Fitting a nanobody to the helical face of a ComFB protein

A helical surface that mixes hydrophobic side chains with charged ones poses a chemical problem: a binder must cover the former without stripping water from the latter and leaving them unpaired. Here that surface belongs to a late competence development ComFB family protein from Savagea. All structures and outcomes below are computed predictions, not laboratory measurements.

Target: MIVNVMEEVVEEVLKRYRTELKLCCDCQHCTTDVKALALNDLTPKYVTNPNHSVYVRAVLEGDPQEVTKLLSVVTRAASKVSANPRCSANSTRE

Starting nanobody: EVQLVESGGGVVQPGGSLRLSCVASRIKKSRILMAWYRQTPGNQRDWLATIFRKGHPFYADSVKGRFTVSRDNAKNTVYLQMNSLRPEDTALYYCRDFLWEYWGQGTLVTVSS

Co-folded model of the target and the binder:
Amino acid sequence: MIVNVMEEVVEEVLKRYRTELKLCCDCQHCTTDVKALALNDLTPKYVTNPNHSVYVRAVLEGDPQEVTKLLSVVTRAASKVSANPRCSANSTRE
Amino acid sequence: EVQLVESGGGVVQPGGSLRLSCVASRIKKSRILMAWYRQTPGNQRDWLATIFRKGHPFYADSVKGRFTVSRDNAKNTVYLQMNSLRPEDTALYYCRDFLWEYWGQGTLVTVSS
């Protein structure tokens, strides 16, 4: 099975930095849209037999300059989704 | 429309301290991700520190423990407190807004005996 481990990296960024990222809501539609936009601006990392939790931790706790670049991509994606959220047809709070 | 203005540079002796400021104008919203860089002539810009909207910081290993990034969102200002300055810290210091990819004009820091 082939997996792009950057999907899990982006998911963990959204979880870890939720309050920093000013996302309009935490619904699955908004979260999925952010992941898609961010992944399209990131270099994929495909693995076939991963200890991918170790890789995710290595990325997020490793080179702080690379973490900053990753955060900038996710931040821009979150800003774009929050400007035009797909979830307006669904129940949201704030 | 958006301007970043760095200030606080100057001449200090080795071991000294300076506090740099970066003021953003013409933006109502908090800046989500801000960073400090420096550059010496003939070299690439080096990343130093990044700060999230609510104050979570990231540092390059070369400055960790000596530099502290902070922000005052009410003033639209990001700070870089530089302690234990060394001659190799001599550079033009820039701030950057990652969301809008703006740079400031820089402020010069000179560390010399």

Numbering is sequential along each chain and follows no antibody scheme. The binder's CDR2 loop meets target Tyr17 through Lys22 and reaches Val67, Thr68 and Leu71, while CDR1 and CDR3 lie around target Ser72, Thr75 and Arg76. Each round mutates the incumbent, the best nanobody so far.

Round 1 makes F52L and K54R in CDR2. Phe52 rests against target Tyr17, Glu20, Leu21 and Leu71, and the Lys54 backbone hydrogen-bonds to Glu20. The result is a better predicted binder and becomes the incumbent. Leu52 retains those neighbors except Leu21, and Arg54 adds target Thr19. A smaller hydrophobe or arginine's longer reach may improve the fit.

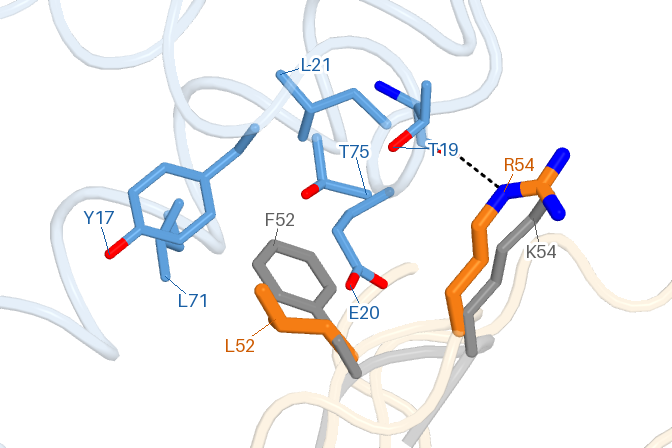
F52L and K54R near target Tyr17, Thr19, Glu20 and Leu71, with old side chains gray, new ones orange and target residues blue. Dashes in these pictures mark polar contacts in a single prediction; some don't hold up in repeat predictions, and the text doesn't count them.

Round 2 makes F98E and L99V in CDR3. Phe98 contacts target Thr68 and Ser72, and Leu99 contacts Thr75 and Arg76. This better predicted binder is carried forward. Glu98 only grazes Ser72, but the Val99 backbone bonds to Arg76, and binder Trp100 reaches target Arg76 and Ser79. Shedding bulk may let the loop settle.

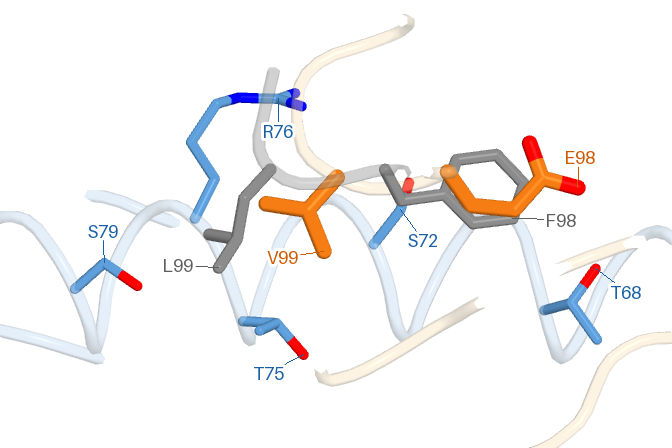
F98E and L99V near target Thr68, Ser72 and Arg76.

Round 3 combines S30D in CDR1 with T50I, G55D and Y59F in CDR2. Thr50 sits on target Thr68, while Ser30, Gly55 and Tyr59 skim Lys22, Glu20 and Pro64, respectively. The variant is a far poorer predicted binder. Asp30 gains a salt bridge to Lys22, but contacts elsewhere with target Thr68, Leu71 and Thr75 disappear. Ile50 may crowd the interface, or Asp55 may repel Glu20.

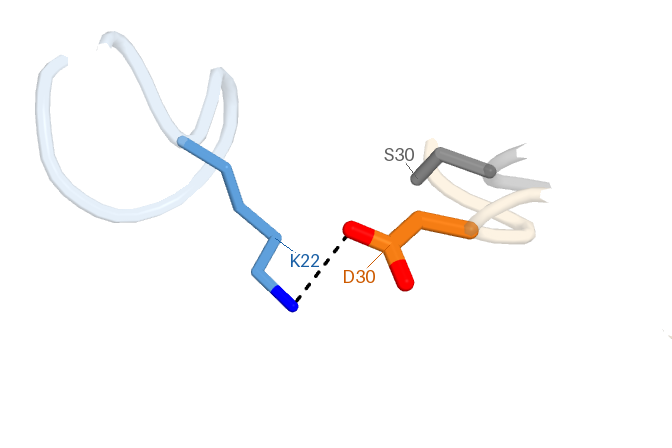
S30D beside target Lys22.

Round 4 introduces L52H, R53Y, R54Y and V99D. Leu52 touches target Tyr17, Glu20 and Leu71, both arginines bond to Glu20, and Val99 bonds to Arg76. A far poorer predicted binder results. It cannot be placed reliably on the target, so contacts offer no explanation.

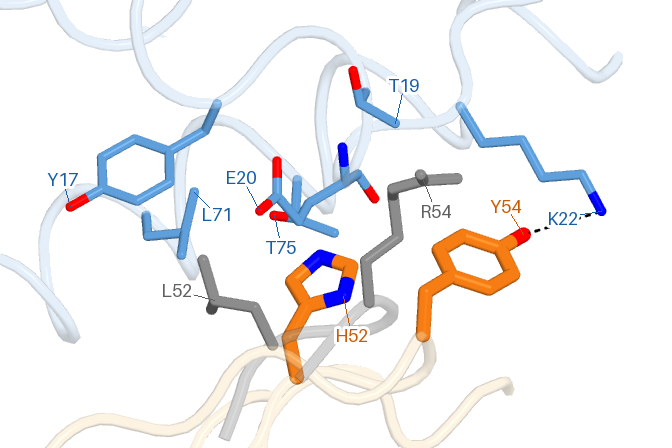
L52H and R54Y with target Tyr17, Glu20 and Leu71.

Round 5 makes H56S and F58L in CDR2. His56 brushes target Tyr17 and Glu20, and Phe58 spans Tyr17, Pro64, Val67, Thr68 and Leu71. Predicted binding is about the same, so the incumbent stays. Leu58 keeps only Pro64 and Val67, but new hydrogen bonds, including Ser56 to target Glu20, may compensate.

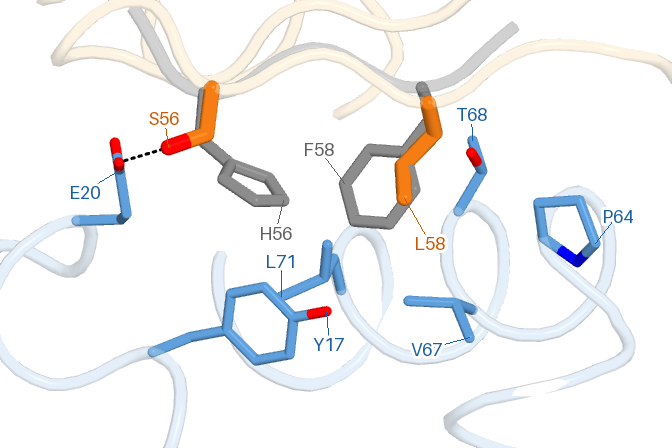
H56S and F58L near target Glu20, Pro64 and Val67.

Round 6 tries L33I, R53L, F58L and W100S. Leu33 in CDR1 meets target Leu71, Ser72 and Thr75; Arg53 bonds to Thr19 and Glu20; Phe58 covers the patch around Val67; and Trp100 meets Arg76 and Ser79. The variant is a comparable predicted binder and is not kept. Leu53 touches only target Lys22 and Ser100 disengages, losses perhaps offset by new bonds from binder Thr50 and His56 to target Thr68 and Glu20.

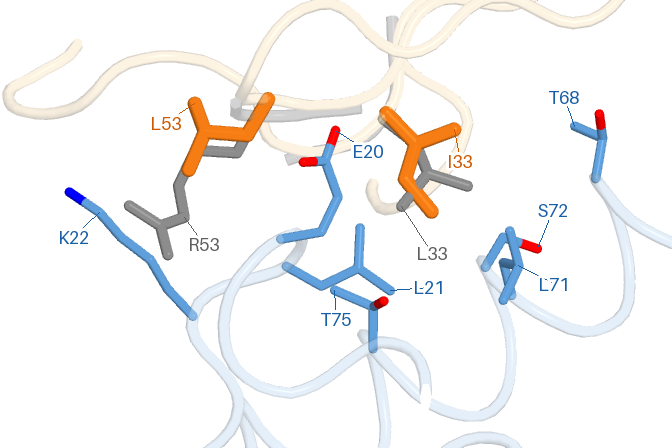
L33I and R53L near target Lys22, Leu71 and Ser72.

Round 7 pairs T50I with R54P. Thr50 contacts target Thr68, and the Arg54 backbone bonds to Glu20. This is a far poorer predicted binder, with no dependable docking position. Proline lacks the amide hydrogen needed to donate such a bond, a plausible cause, though Ile50 may contribute.

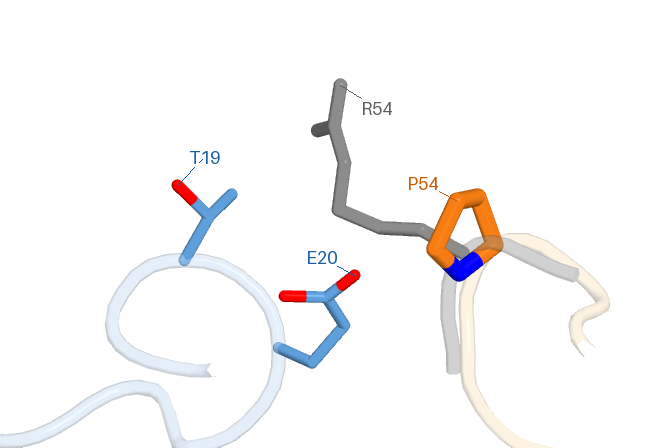
R54P with target Thr19 and Glu20.

Round 8 makes I32V and G55A. Ile32 in CDR1 leans on target Thr75, and Gly55 grazes Glu20. Predicted binding hardly changes, and the incumbent stands. Val32 preserves the Thr75 contact and Ala55 makes no lasting one, so little seems to be gained or lost.

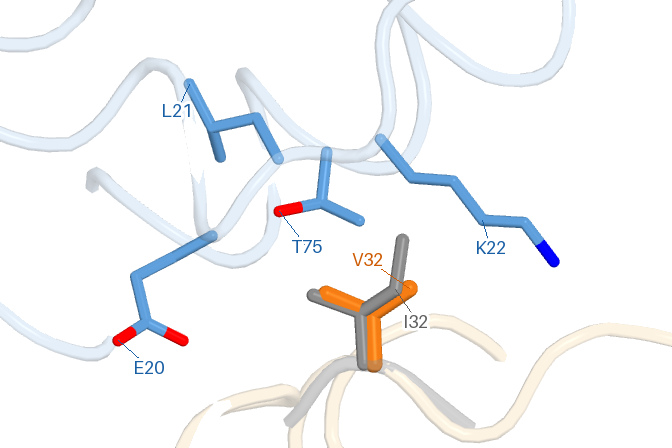
I32V near target Lys22 and Thr75.

Round 9 combines I32P, L33V, R53L and F58L. Ile32 and Leu33 cover target Leu71, Ser72 and Thr75, Arg53 bonds to Thr19 and Glu20, and Phe58 spreads around Val67. The combination is a better predicted binder and takes over as incumbent. Pro32, Val33, Leu53 and Leu58 touch target Thr75, Leu71, Lys22 and Val67, respectively. Binder Thr50 and Gly55 gain hydrogen bonds to target Thr68 and Glu20, and Leu52 reaches Leu21. Round 6 shares R53L and F58L, so the difference may lie in a stiffer, more compact CDR1 or in retaining Trp100.

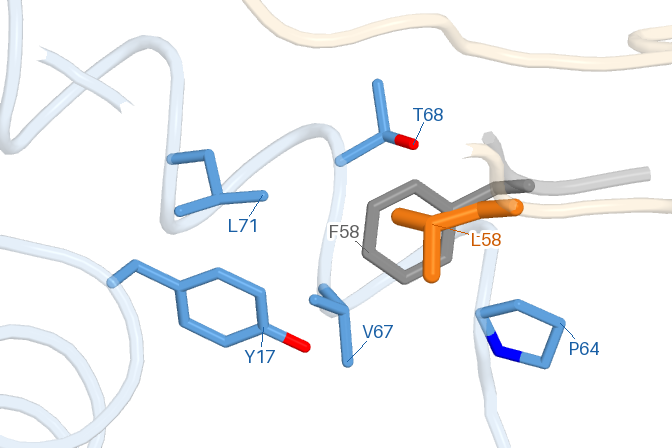
F58L near target Tyr17, Val67 and Leu71.

Round 10 makes L58H and E98P, replacing residues that touch target Val67 and Thr68, respectively. The design is a far poorer predicted binder. His58 makes only glancing contact, Pro98 shifts to target Ser72, and binder Gly55 and His56 lose their bonds to Glu20. Histidine may be too polar here, or proline may distort CDR3.

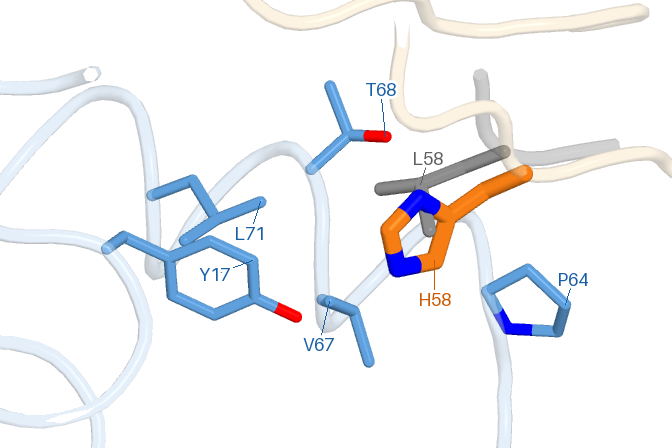
L58H near target Tyr17, Pro64 and Val67.

Round 11 tests L52Q and R54P. Leu52 nestles among target Tyr17, Glu20, Leu21 and Leu71, and Arg54 bonds to Thr19 and Glu20. The pair gives a far poorer predicted binder whose placement is uncertain. A polar amide among hydrophobes or a missing backbone donor could be responsible.

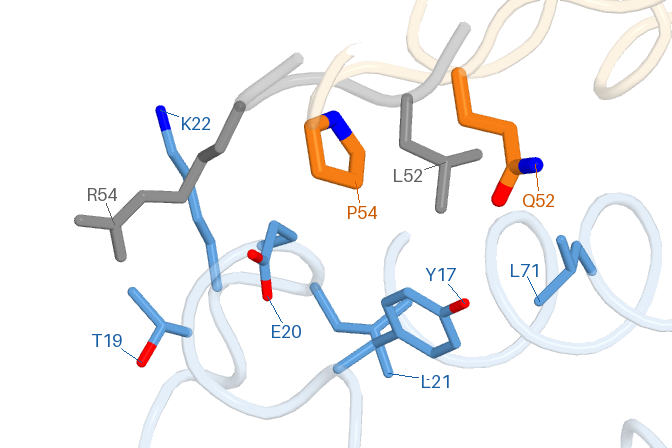
L52Q and R54P with target Tyr17, Glu20 and Leu21.

Round 12 makes Y59F and W100D. Tyr59 skims target Pro64, and Trp100 lies against Arg76. As a predicted binder the variant is about equal, and it is set aside. Phe59 remains peripheral and Asp100 forms no steady contact despite its complementary charge, suggesting that the tryptophan is dispensable.

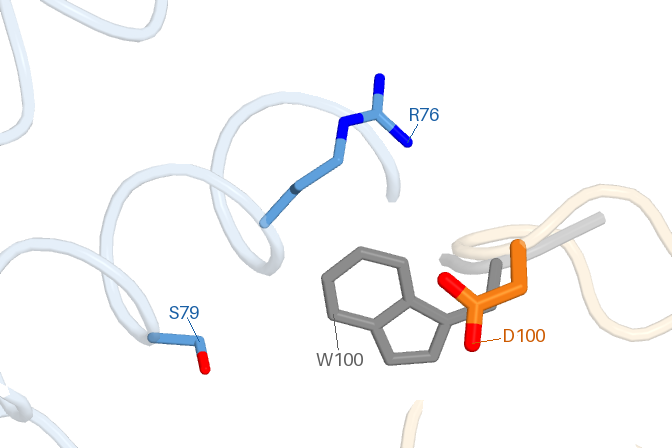
W100D near target Arg76 and Ser79.

Round 13 brings L52V and G55N. Leu52 bridges target Tyr17, Leu21 and Leu71, and the Gly55 backbone bonds to Glu20. The outcome is a far poorer predicted binder. Val52 reaches only Glu20, which binder residues 55 and 56 both release. Valine may be too short, or asparagine may reshape the turn.

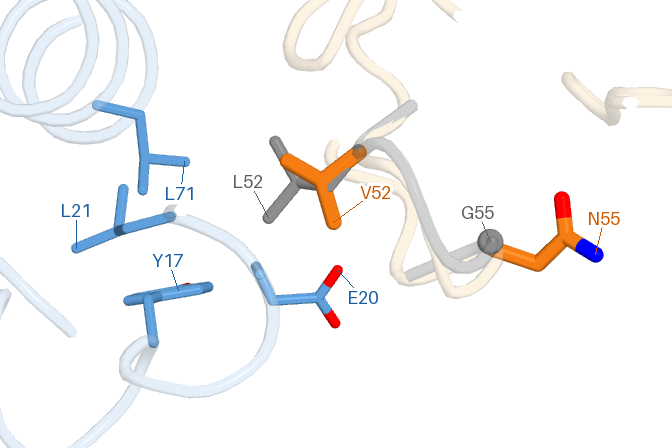
L52V and G55N near target Glu20, Leu21 and Leu71.

Round 14 makes R54M and G55T. Both old backbones bond to target Glu20, and Arg54 also bonds to the Thr19 backbone. This too is a far poorer predicted binder. The new residues still hold Glu20, but the Thr19 bond vanishes and binder His56 lets go. Methionine's inability to replace arginine as a donor may matter, as may threonine's bulk in the turn.

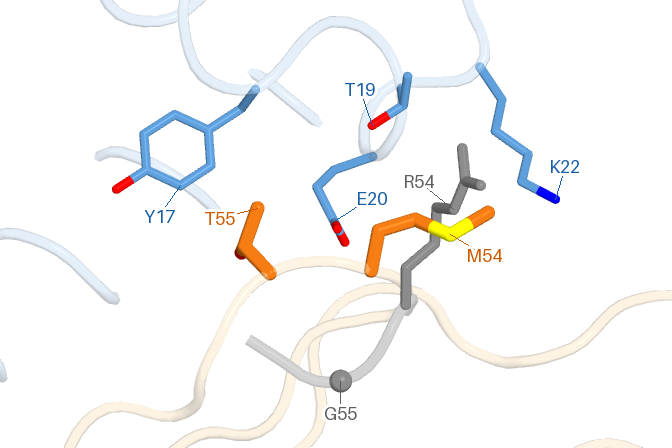
R54M and G55T near target Thr19 and Glu20.

Round 15 introduces L52S and R54T, where Leu52 meets the hydrophobes around target Leu21 and Arg54 grips Thr19 and Glu20. The variant is a poorer predicted binder. Both new residues hydrogen-bond to Glu20, which apparently does not repay the lost hydrophobic and Thr19 contacts.

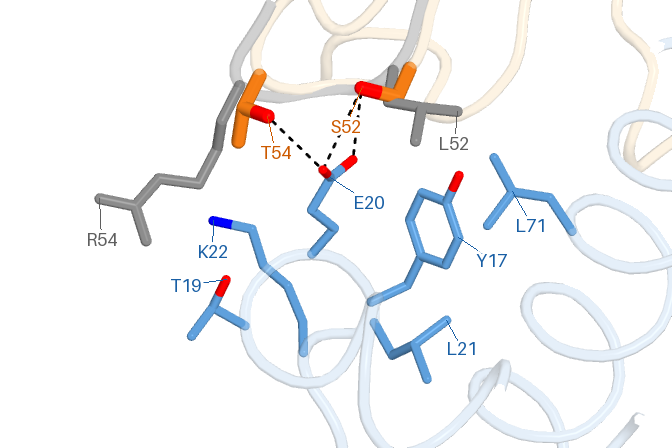
L52S and R54T near target Thr19, Glu20 and Leu21.

Round 16 makes L53H and V99L. Leu53 touches target Lys22, and Val99 touches Thr75 and Arg76. A poorer predicted binder emerges. Those contacts persist, with Glu20 and Ser72 added, but binder Leu52, Gly55 and Trp100 each lose an interaction. The larger side chains may displace their neighbors.

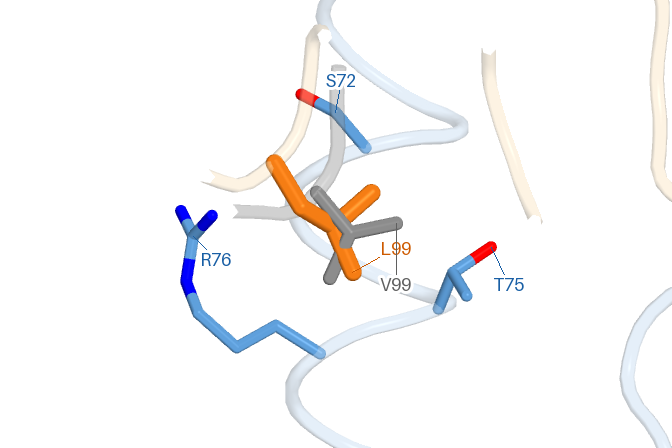
V99L near target Ser72, Thr75 and Arg76.

Round 17 combines R54Y, H56F, E98S and V99Y. Arg54 bonds to target Thr19 and, like His56, to Glu20; Glu98 touches Thr68; and Val99 meets Thr75 and Arg76. Together they make a far poorer predicted binder. Ser98 and Tyr99 gain bonds to target Ser72 and Ser79, but Tyr54 loses the Thr19 bond, and binder residues 55 and 56 stop bonding to Glu20. The CDR2 losses plausibly outweigh the CDR3 gains.

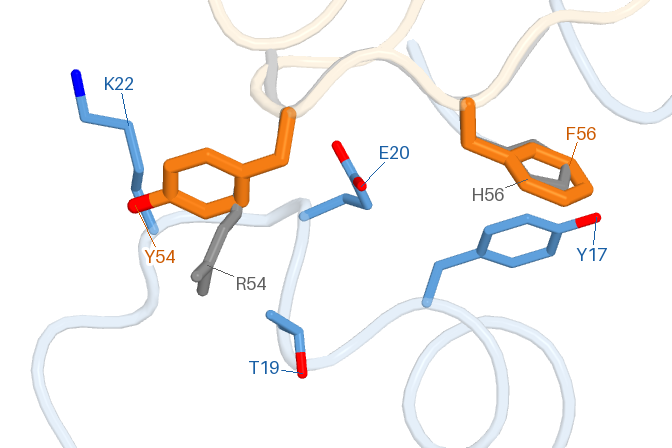
R54Y and H56F near target Tyr17, Thr19 and Glu20.

The best design overall comes from round 9 and is a far better predicted binder than the start, with a confidently modelled interface. It carries I32P, L33V, F52L, R53L, K54R, F58L, F98E and L99V.

Final nanobody: EVQLVESGGGVVQPGGSLRLSCVASRIKKSRPVMAWYRQTPGNQRDWLATILLRGHPLYADSVKGRFTVSRDNAKNTVYLQMNSLRPEDTALYYCRDEVWEYWGQGTLVTVSS

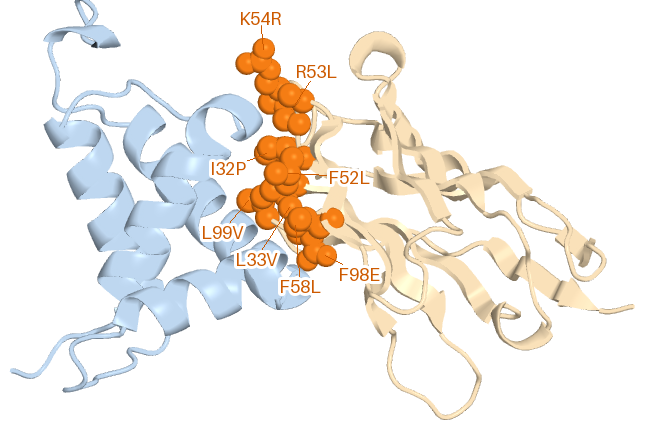
The final complex, with the target pale blue, the binder pale orange and side chains that differ from the start as orange spheres.

Because mutations always come in groups, preferences at single positions are inferences. The predictions favor an interface carried by CDR2: leucine at 52 against target Tyr17, Leu21 and Leu71, arginine at 54 bonding to target Thr19, and a backbone from 54 to 56 that holds target Glu20, with a small residue at 55. Binder Thr50 on target Thr68 and a hydrophobe at 58 on target Val67 support it, alongside the untested framework Trp47. Compact nonpolar residues suit binder positions 32, 33 and 99, which face target Leu71, Thr75 and Arg76, while 53 accepts arginine or leucine and 100 is tolerant.

The predictions disfavor short or polar residues at binder position 52, replacing Arg54 with proline or other uncharged residues, isoleucine at 50, and added bulk at 55 or 99. They do not reward a new peripheral salt bridge or hydrogen bond when the central CDR2 contacts loosen at the same time.